# Lab Notebook: A Minibinder Against a TIGR02444 Family Protein

The binder covers a mixed patch of its target, with oily and aromatic side chains in the middle and charged ones, many of them basic, around the edge. The target is a TIGR02444 family protein from Caulobacterales, and the sequence used may be one domain of it. Every structure and every binding outcome below was computed; nothing was measured at the bench.

Target: MRLWQWALEVYVRPSVAGACLSLQDGHGQNVPYLLWAAWRASEGRAADVKAAAQLVRRWDAEVGSPLRAIRRAIKPAWPGIDDGAREDFRNAVKDIELHGEKVLMESLEALSGEPGPALDVFDTLLEAARASGDPPRDGALRALSDALGGPAA

Starting binder: SEEIERLLEELAETKDPEEARRIVMEIVELLRELRERGGISEEEKEYYLEVIMRIAVHNDNYYPYGFFGAV

Predicted structure:
Amino acid sequence: MRLWQWALEVYVRPSVAGACLSLQDGHGQNVPYLLWAAWRASEGRAADVKAAAQLVRRWDAEVGSPLRAIRRAIKPAWPGIDDGAREDFRNAVKDIELHGEKVLMESLEALSGEPGPALDVFDTLLEAARASGDPPRDGALRALSDALGGPAA
Amino acid sequence: SEEIERLLEELAETKDPEEARRIVMEIVELLRELRERGGISEEEKEYYLEVIMRIAVHNDNYYPYGFFGAV
Repeated sequence: MRLWQWALEVYVRPSVAGACLSLQDGHGQNVPYLLWAAWRASEGRAADVKAAAQLVRRWDAEVGSPLRAIRRAIKPAWPGIDDGAREDFRNAVKDIELHGEKVLMESLEALSGEPGPALDVFDTLLEAARASGDPPRDGALRALSDALGGPAA
Repeated sequence: SEEIERLLEELAETKDPEEARRIVMEIVELLRELRERGGISEEEKEYYLEVIMRIAVHNDNYYPYGFFGAV
């Protein structure tokens, strides 16, 4: 399955979304990057994990985080700016953020090898987290691994 | 599919996070069934999943259905 479609399918599950938000907000992790790692493990695809982590870091620094900051800055009412117009503009920023995550995930898929025998999801998540910086505490990655191991279909 | 589009409209209109979650799971199950019997393409399934995510990111009240890393 293509990475973007796989990610959409797993993220609609509340347990997966919750584990991802905990990793991001509590542990400074990049969710598209970790979902890529879990996906490549489930399909048994090789990757240059260090190159992937560097790509994600640059994309987040130059594109992802600045867009998020704009979206957060325009969440409250702004004196002198029409509330409806501001909310519509903020929704457009959210659409751009989502599209940017698709671009990143498609680029990470292009770095990935051909399908093979499945890899351990938790071990692959841990490898990815270590390649991007300080590893998160084990409980948070285990929660994501367990949530992804839920209903197969 | 007309049934999927009706459910998407209900999703966009609801203000109740539990109702939103139930509707999302209903759409996901319907998409899975249609794919298994060849009633939709993989591209059509992806399209509908993208629509679910756009609706979810537009509504801050759908926690935990915020988009990847956006909350």

On the target, the patch begins with the first helix, where W4, L8, Y11 and V12 offer greasy surface and E9 a negative charge. P14, A17, L21, V31 and L35 extend the oily area. R68, R71 and R72 supply positive charge, and a later helix presents N91, K94, D95, E101 and K102.

The 71-residue binder met this surface with its second helix (R21, V24, V28), its third helix (E42 to H58) and its C-terminal loop (D60 to V71). In the loop, F68 lay among target residues W4, Y11, V31, P32, L35 and E101.

Each design was compared with the template, meaning the leading design at that point. Mutations were carried forward only when the design was predicted to bind better than the template.

## 1. E50D and M53I

Both mutations were in helix 3. Binder E50 hydrogen-bonded to target W4, rested against its ring and formed a salt bridge with K102. M53 sat against target L8 and Y11. For the E50D, M53I variant, the predicted binding affinity declined, and the template stayed as it was. D50 kept the hydrogen bond and the salt bridge but no longer covered W4, while I53 touched L8 and L98. The shorter acid probably reached less of the tryptophan, though the two mutations were not separated.

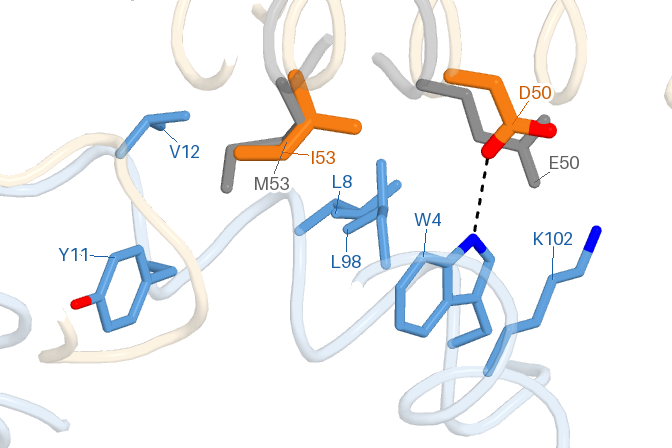
Close-up of E50D and M53I, with the old side chains in gray, the new ones in orange and target residues W4, L8, Y11, V12, L98 and K102 in blue. Each close-up shows one of several predicted models, with close polar atoms joined by dashes; the discussion ignores those that don't recur across predictions.

## 2. G66A

G66, in the C-terminal loop, reached target Y11 through a backbone hydrogen bond. G66A, within the binding region of the binder, had a neutral predicted influence on binding to the target, so G66 was kept. A66 made the same backbone bond. One added methyl group changes little when the contact comes from the backbone, which probably explains the result.

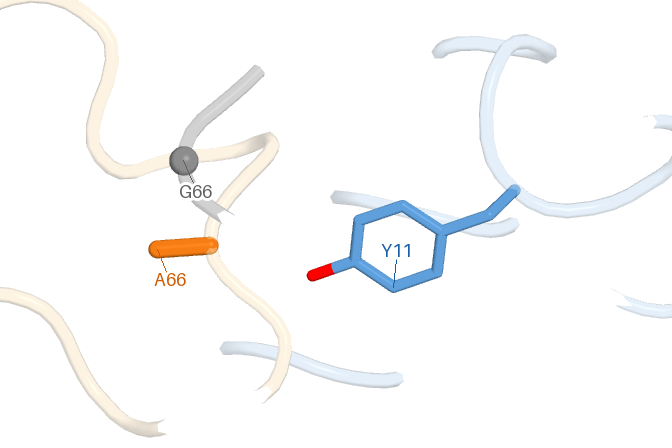
Close-up of G66A beside target residue Y11.

## 3. E43D and F67Y

E43, in helix 3, had no lasting contact with the target. F67, in the loop, leaned on target E101. Given E43D and F67Y, the model would expect binding that is unaltered, and neither mutation was kept. D43 still made no contact, and Y67 now formed a backbone hydrogen bond to target Y11. Both swaps were conservative, one acid for another and one aromatic ring for another, which may be why little changed.

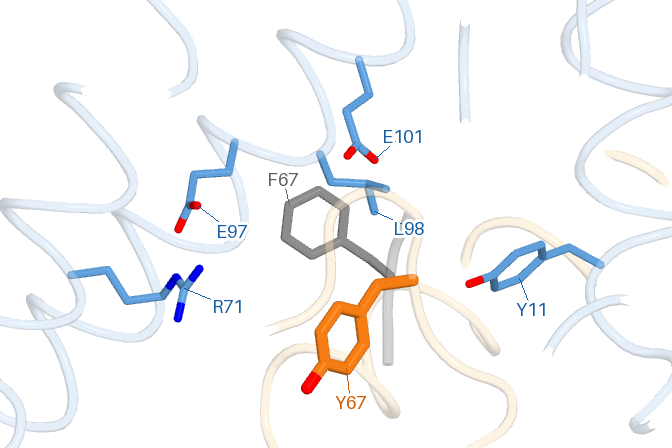
Close-up of F67Y with target residues Y11, R71, E97, L98 and E101.

## 4. M25I and E46R

M25, in helix 2, only grazed target V12. E46, in helix 3, formed salt bridges with target R2 and K102 and rested against W4 and Q5. The design with M25I and E46R was evaluated and was predicted to bind as strongly as the template, which did not change. I25 settled against target P14. R46 kept its contact with Q5 but placed a positive charge near the positive K102. That should be unfavorable, and the contacts do not show clearly what made up for it.

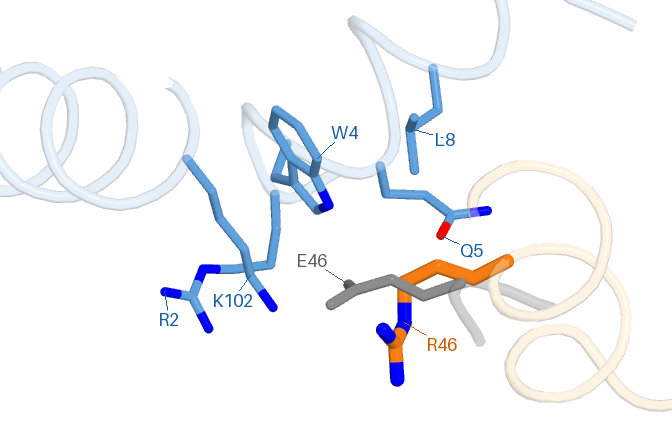
Close-up of E46R with target residues R2, W4, Q5, L8 and K102.

## 5. E46Q

The template still had E46, with its salt bridges to target R2 and K102 and its contacts with W4 and Q5. E46Q appeared to have no effect on predicted binding to the target, and E46 remained. Q46 touched only Q5, and both salt bridges were gone. Binder E50 also shifted its packing from W4 to L8. The negative charge at position 46 seems to matter little, in keeping with the reversed charge tried just before.

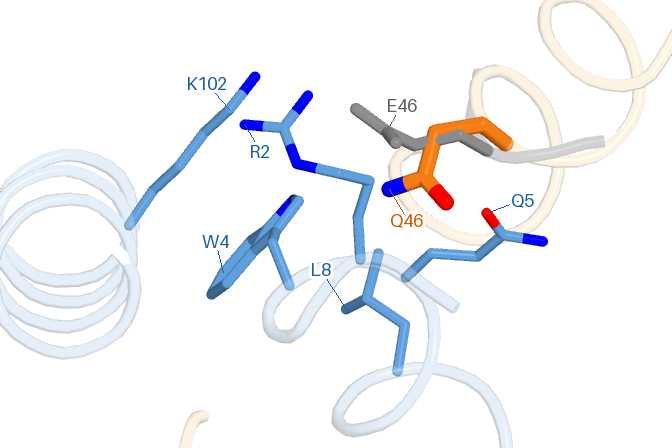
Close-up of E46Q with target residues R2, W4, Q5, L8 and K102.

## 6. E50W and Y63L

E50 again supplied the hydrogen bond to target W4 and the salt bridge to K102. Y63, in the loop, lay against target L21. Now, when it came to E50W with Y63L, predicted binding to the target got worse, and neither mutation was kept. W50 spread over target L98, H99 and K102, while L63 had no lasting contact. Tryptophan carries no charge to pair with K102, a likely part of the cost, but the loss of Y63 may have contributed.

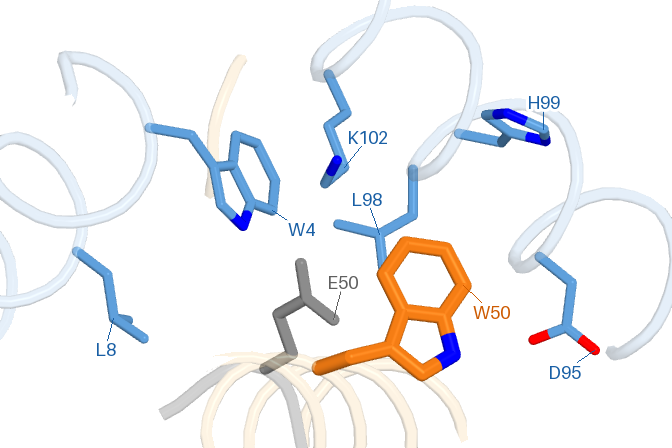
Close-up of E50W with target residues W4, L8, D95, L98, H99 and K102.

## 7. F68M

F68 was the loop's most buried-looking contact, touching target W4, Y11, V31, P32, L35 and E101. For the F68M variant, the predicted binding affinity held steady, and the template kept F68. M68 retained only the contact with E101. Losing so many neighbors would normally be expected to hurt, and the contacts do not explain why it did not.

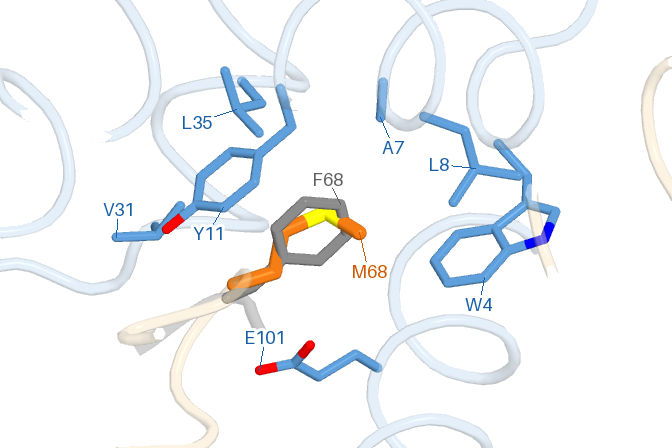
Close-up of F68M with target residues W4, A7, L8, Y11, V31, L35 and E101.

## 8. V57N

V57, near the end of helix 3, made a backbone hydrogen bond to target K94. V57N, within the binding region of the binder, favored binding to the target in the prediction, and N57 was carried into the new template. N57 made the same backbone bond. Elsewhere, binder F67 gained contact with target L35, and V71 added a backbone hydrogen bond to R71. A polar side chain may suit this charged edge better than valine, but the contacts do not show it directly.

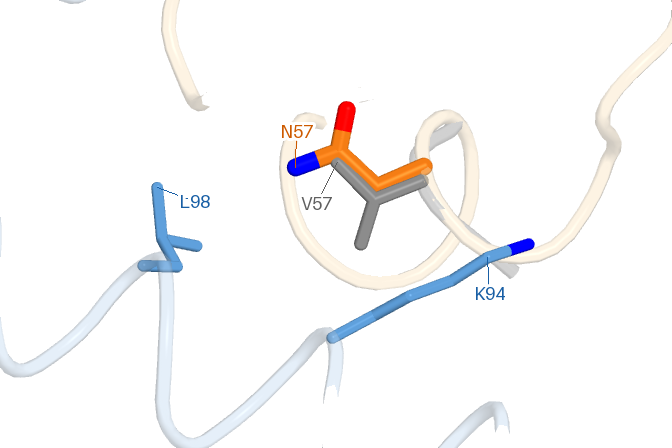
Close-up of V57N with target residues K94 and L98.

## 9. A70M and V71A

These were the binder's last two residues. A70 brushed target R71, and V71 made backbone hydrogen bonds to R71 and R72. Given A70M and V71A, the model would expect binding that is unaltered, so both original residues stayed. M70 only skimmed target L21 and Q24, and A71 kept the backbone bond to R72. Position 71 was working through its backbone, which may be why a smaller side chain was tolerated.

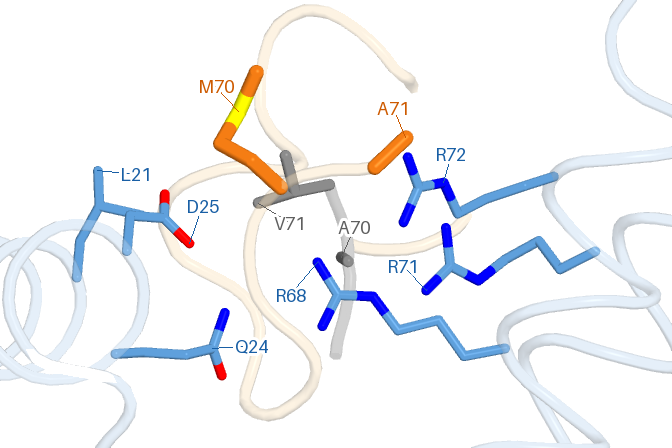
Close-up of A70M and V71A with target residues L21, Q24, D25, R68, R71 and R72.

## 10. H58T and A70S

H58, in helix 3, hydrogen-bonded through its side chain to the backbone of target N91 and to D95, and also rested against N91. A70 brushed target R71. The design with H58T and A70S was evaluated and was predicted to bind more weakly than the template, which did not change. T58 merely skimmed N91 and K94, although S70 gained backbone hydrogen bonds to Q24 and R71. Threonine is smaller than histidine and has no ring, so the lost contacts at position 58 are a plausible cause, though not an isolated one.

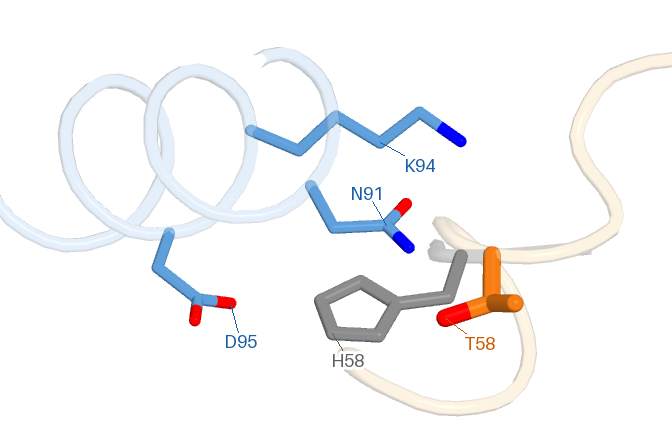
Close-up of H58T with target residues N91, K94 and D95.

## 11. F67N

In the current template, F67 touched target Y11, V31 and L35. F67N appeared to have no effect on predicted binding to the target, and F67 was kept. N67 made only glancing contacts, but neighboring F68 moved against target A7, L8 and Y11. That extra aromatic contact may have offset the loss of the ring at position 67.

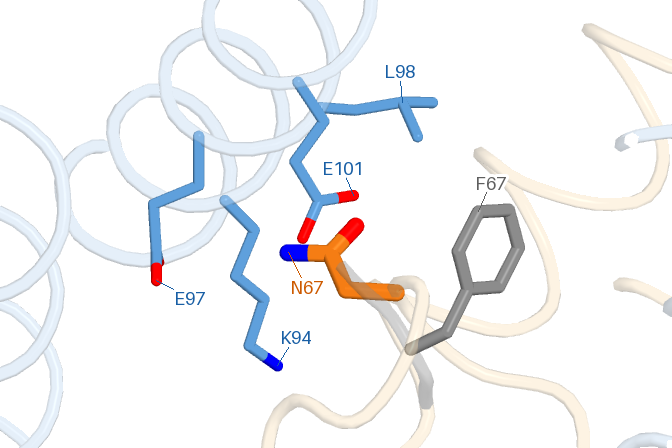
Close-up of F67N, the old binder laid onto the new pose, with target residues K94, E97, L98 and E101.

## 12. A70H

A70 still did no more than brush target R71. Now, when it came to A70H, predicted binding to the target stayed where it was, and the alanine remained. H70 skimmed target Q24, D25 and R68 without settling on any of them, and V71 lost its backbone bond to R71. The larger side chain apparently found no firm partner.

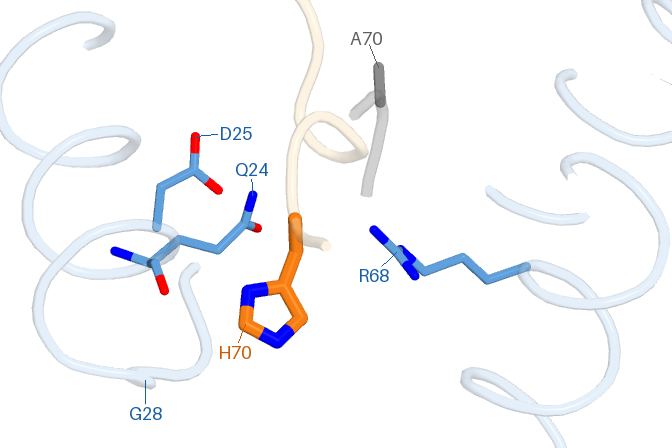
Close-up of A70H, the old binder laid onto the new pose, with target residues Q24, D25, G28 and R68.

## 13. K45Y and M53A

K45, in helix 3, formed a salt bridge with target E9. M53 rested against target L8 and Y11. For the K45Y, M53A variant, the predicted binding affinity improved, and both mutations entered the template. Y45 lay against target Q5 and E9 and hydrogen-bonded to E9, while A53 lightly touched L8 and L98. Binder R35 also formed a salt bridge with E9. Tyrosine offers both a ring and a polar hydroxyl, which may suit this spot, but the share owed to M53A is unknown.

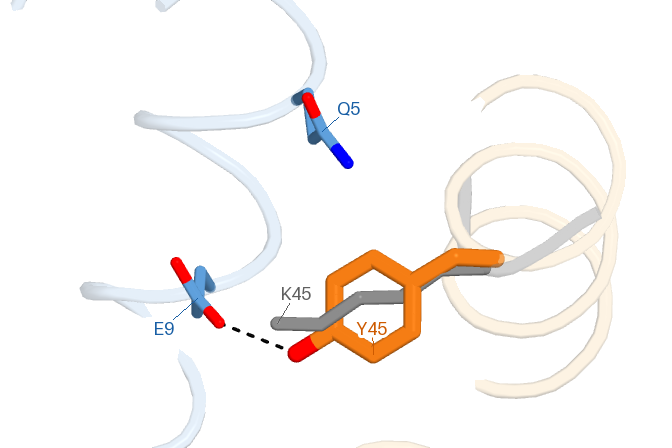
Close-up of K45Y with target residues Q5 and E9.

## 14. E46T

By this point E46 rested against target W4 and Q5, without a salt bridge. E46T, within the binding region of the binder, had a neutral predicted influence on binding to the target, and the template kept E46. T46 lost W4 but hydrogen-bonded to Q5 and stayed in contact with it. A small polar residue was apparently enough here.

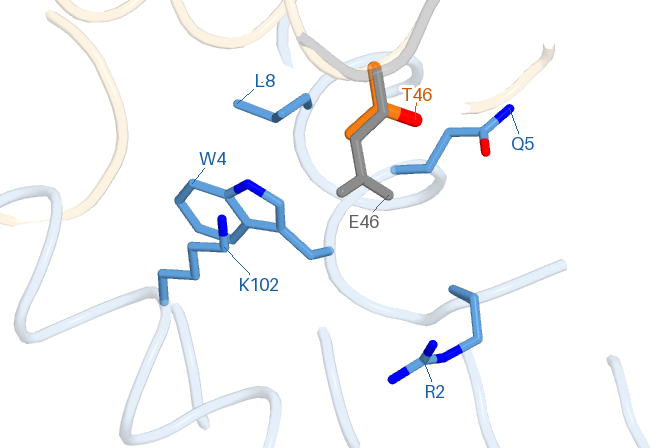
Close-up of E46T with target residues R2, W4, Q5, L8 and K102.

## 15. R32H

R32, in helix 2, formed a salt bridge with target E9. Given R32H, the model would expect binding that is unaltered, and R32 was retained. H32 only grazed E9. Binder Y45 and R35 still engaged that glutamate, which may have made the third partner dispensable.

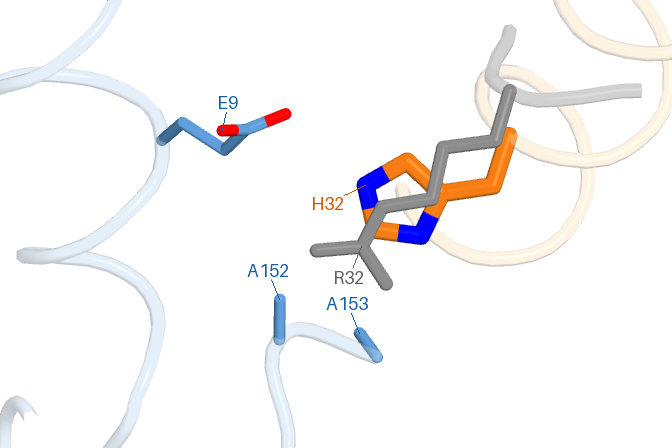
Close-up of R32H with target residues E9, A152 and A153.

## 16. G66H and A70I

Both loop positions had slight contacts in the template: G66 with target Y11, and A70 with R71. The design with G66H and A70I was evaluated and was predicted to bind more strongly than the template, so both mutations were carried forward. H66 still only skimmed Y11. I70 settled against target R71, K94, E97 and L98. Isoleucine's larger oily side chain probably helped by adding contact, but H66 was never tested alone.

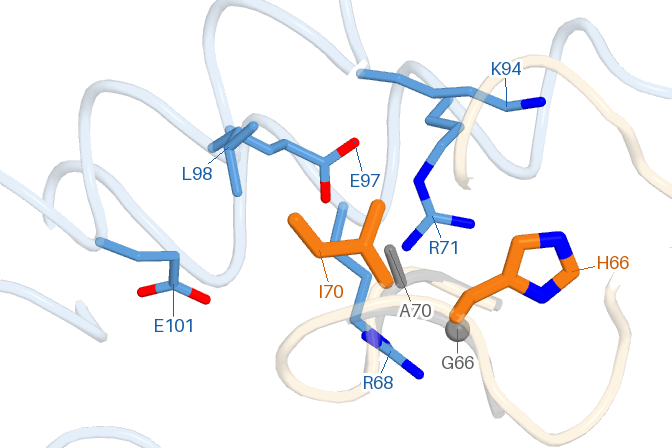
Close-up of G66H and A70I with target residues R68, R71, K94, E97, L98 and E101.

## 17. T14A and M25Q

T14, in a loop, was clear of the target. M25, in helix 2, rested against target V12. T14A with M25Q appeared to have no effect on predicted binding to the target, and neither was kept. A14 also made no contact, while the Q25 side chain hydrogen-bonded to the backbone of V12. That polar contact may have replaced the methionine's packing.

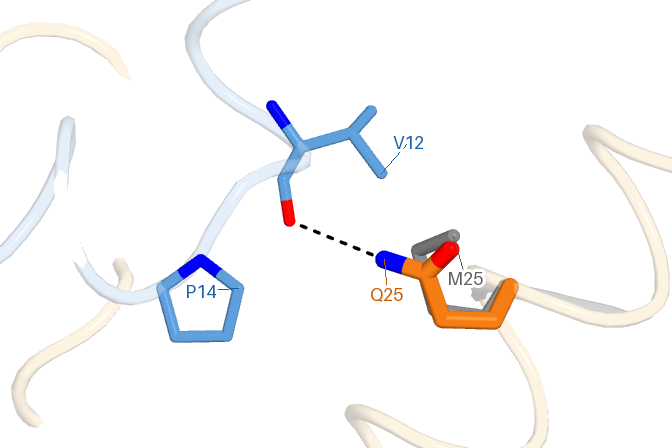
Close-up of M25Q with target residues V12 and P14.

## The final design

The overall best was the design from entry 16, carrying K45Y, M53A, V57N, G66H and A70I. It was predicted to bind far better than the starting binder.

Final binder: SEEIERLLEELAETKDPEEARRIVMEIVELLRELRERGGISEEEYEYYLEVIARIANHNDNYYPYHFFGIV

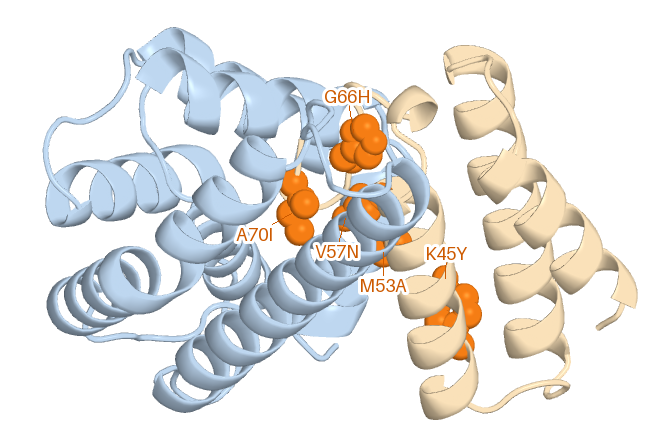
The whole final complex, with the target in pale blue, the binder in pale orange and the side chains that differ from the start shown as orange spheres.

## What this target wants from a binder

The predictions favor a helix that sets polar and charged side chains along the target's first helix and its basic edge. At position 50, they favor a glutamate that can reach both W4 and K102. Shortening it or replacing it with tryptophan came with weaker predicted binding, though each time alongside a second mutation. Position 58 favors histidine, which can engage N91 and D95; threonine fared worse, again in a pair.

Near E9, a tyrosine at position 45 looks useful, with the credit shared with alanine at 53. Asparagine at 57 is the clearest single gain, although its contacts do not explain it. At position 70, an oily, branched isoleucine did well together with H66, whereas methionine, serine and histidine brought no predicted gain in the designs that carried them.

Other positions look forgiving. Position 46 accepted arginine, glutamine and threonine, so its charge need not be protected. Positions 67 and 68 tolerated substitutions despite their many contacts, a reminder that a crowded contact list does not prove a residue is essential. What the predictions advise against is giving up the acid at 50 or the histidine at 58, or counting on sheer size where a side chain finds no firm partner.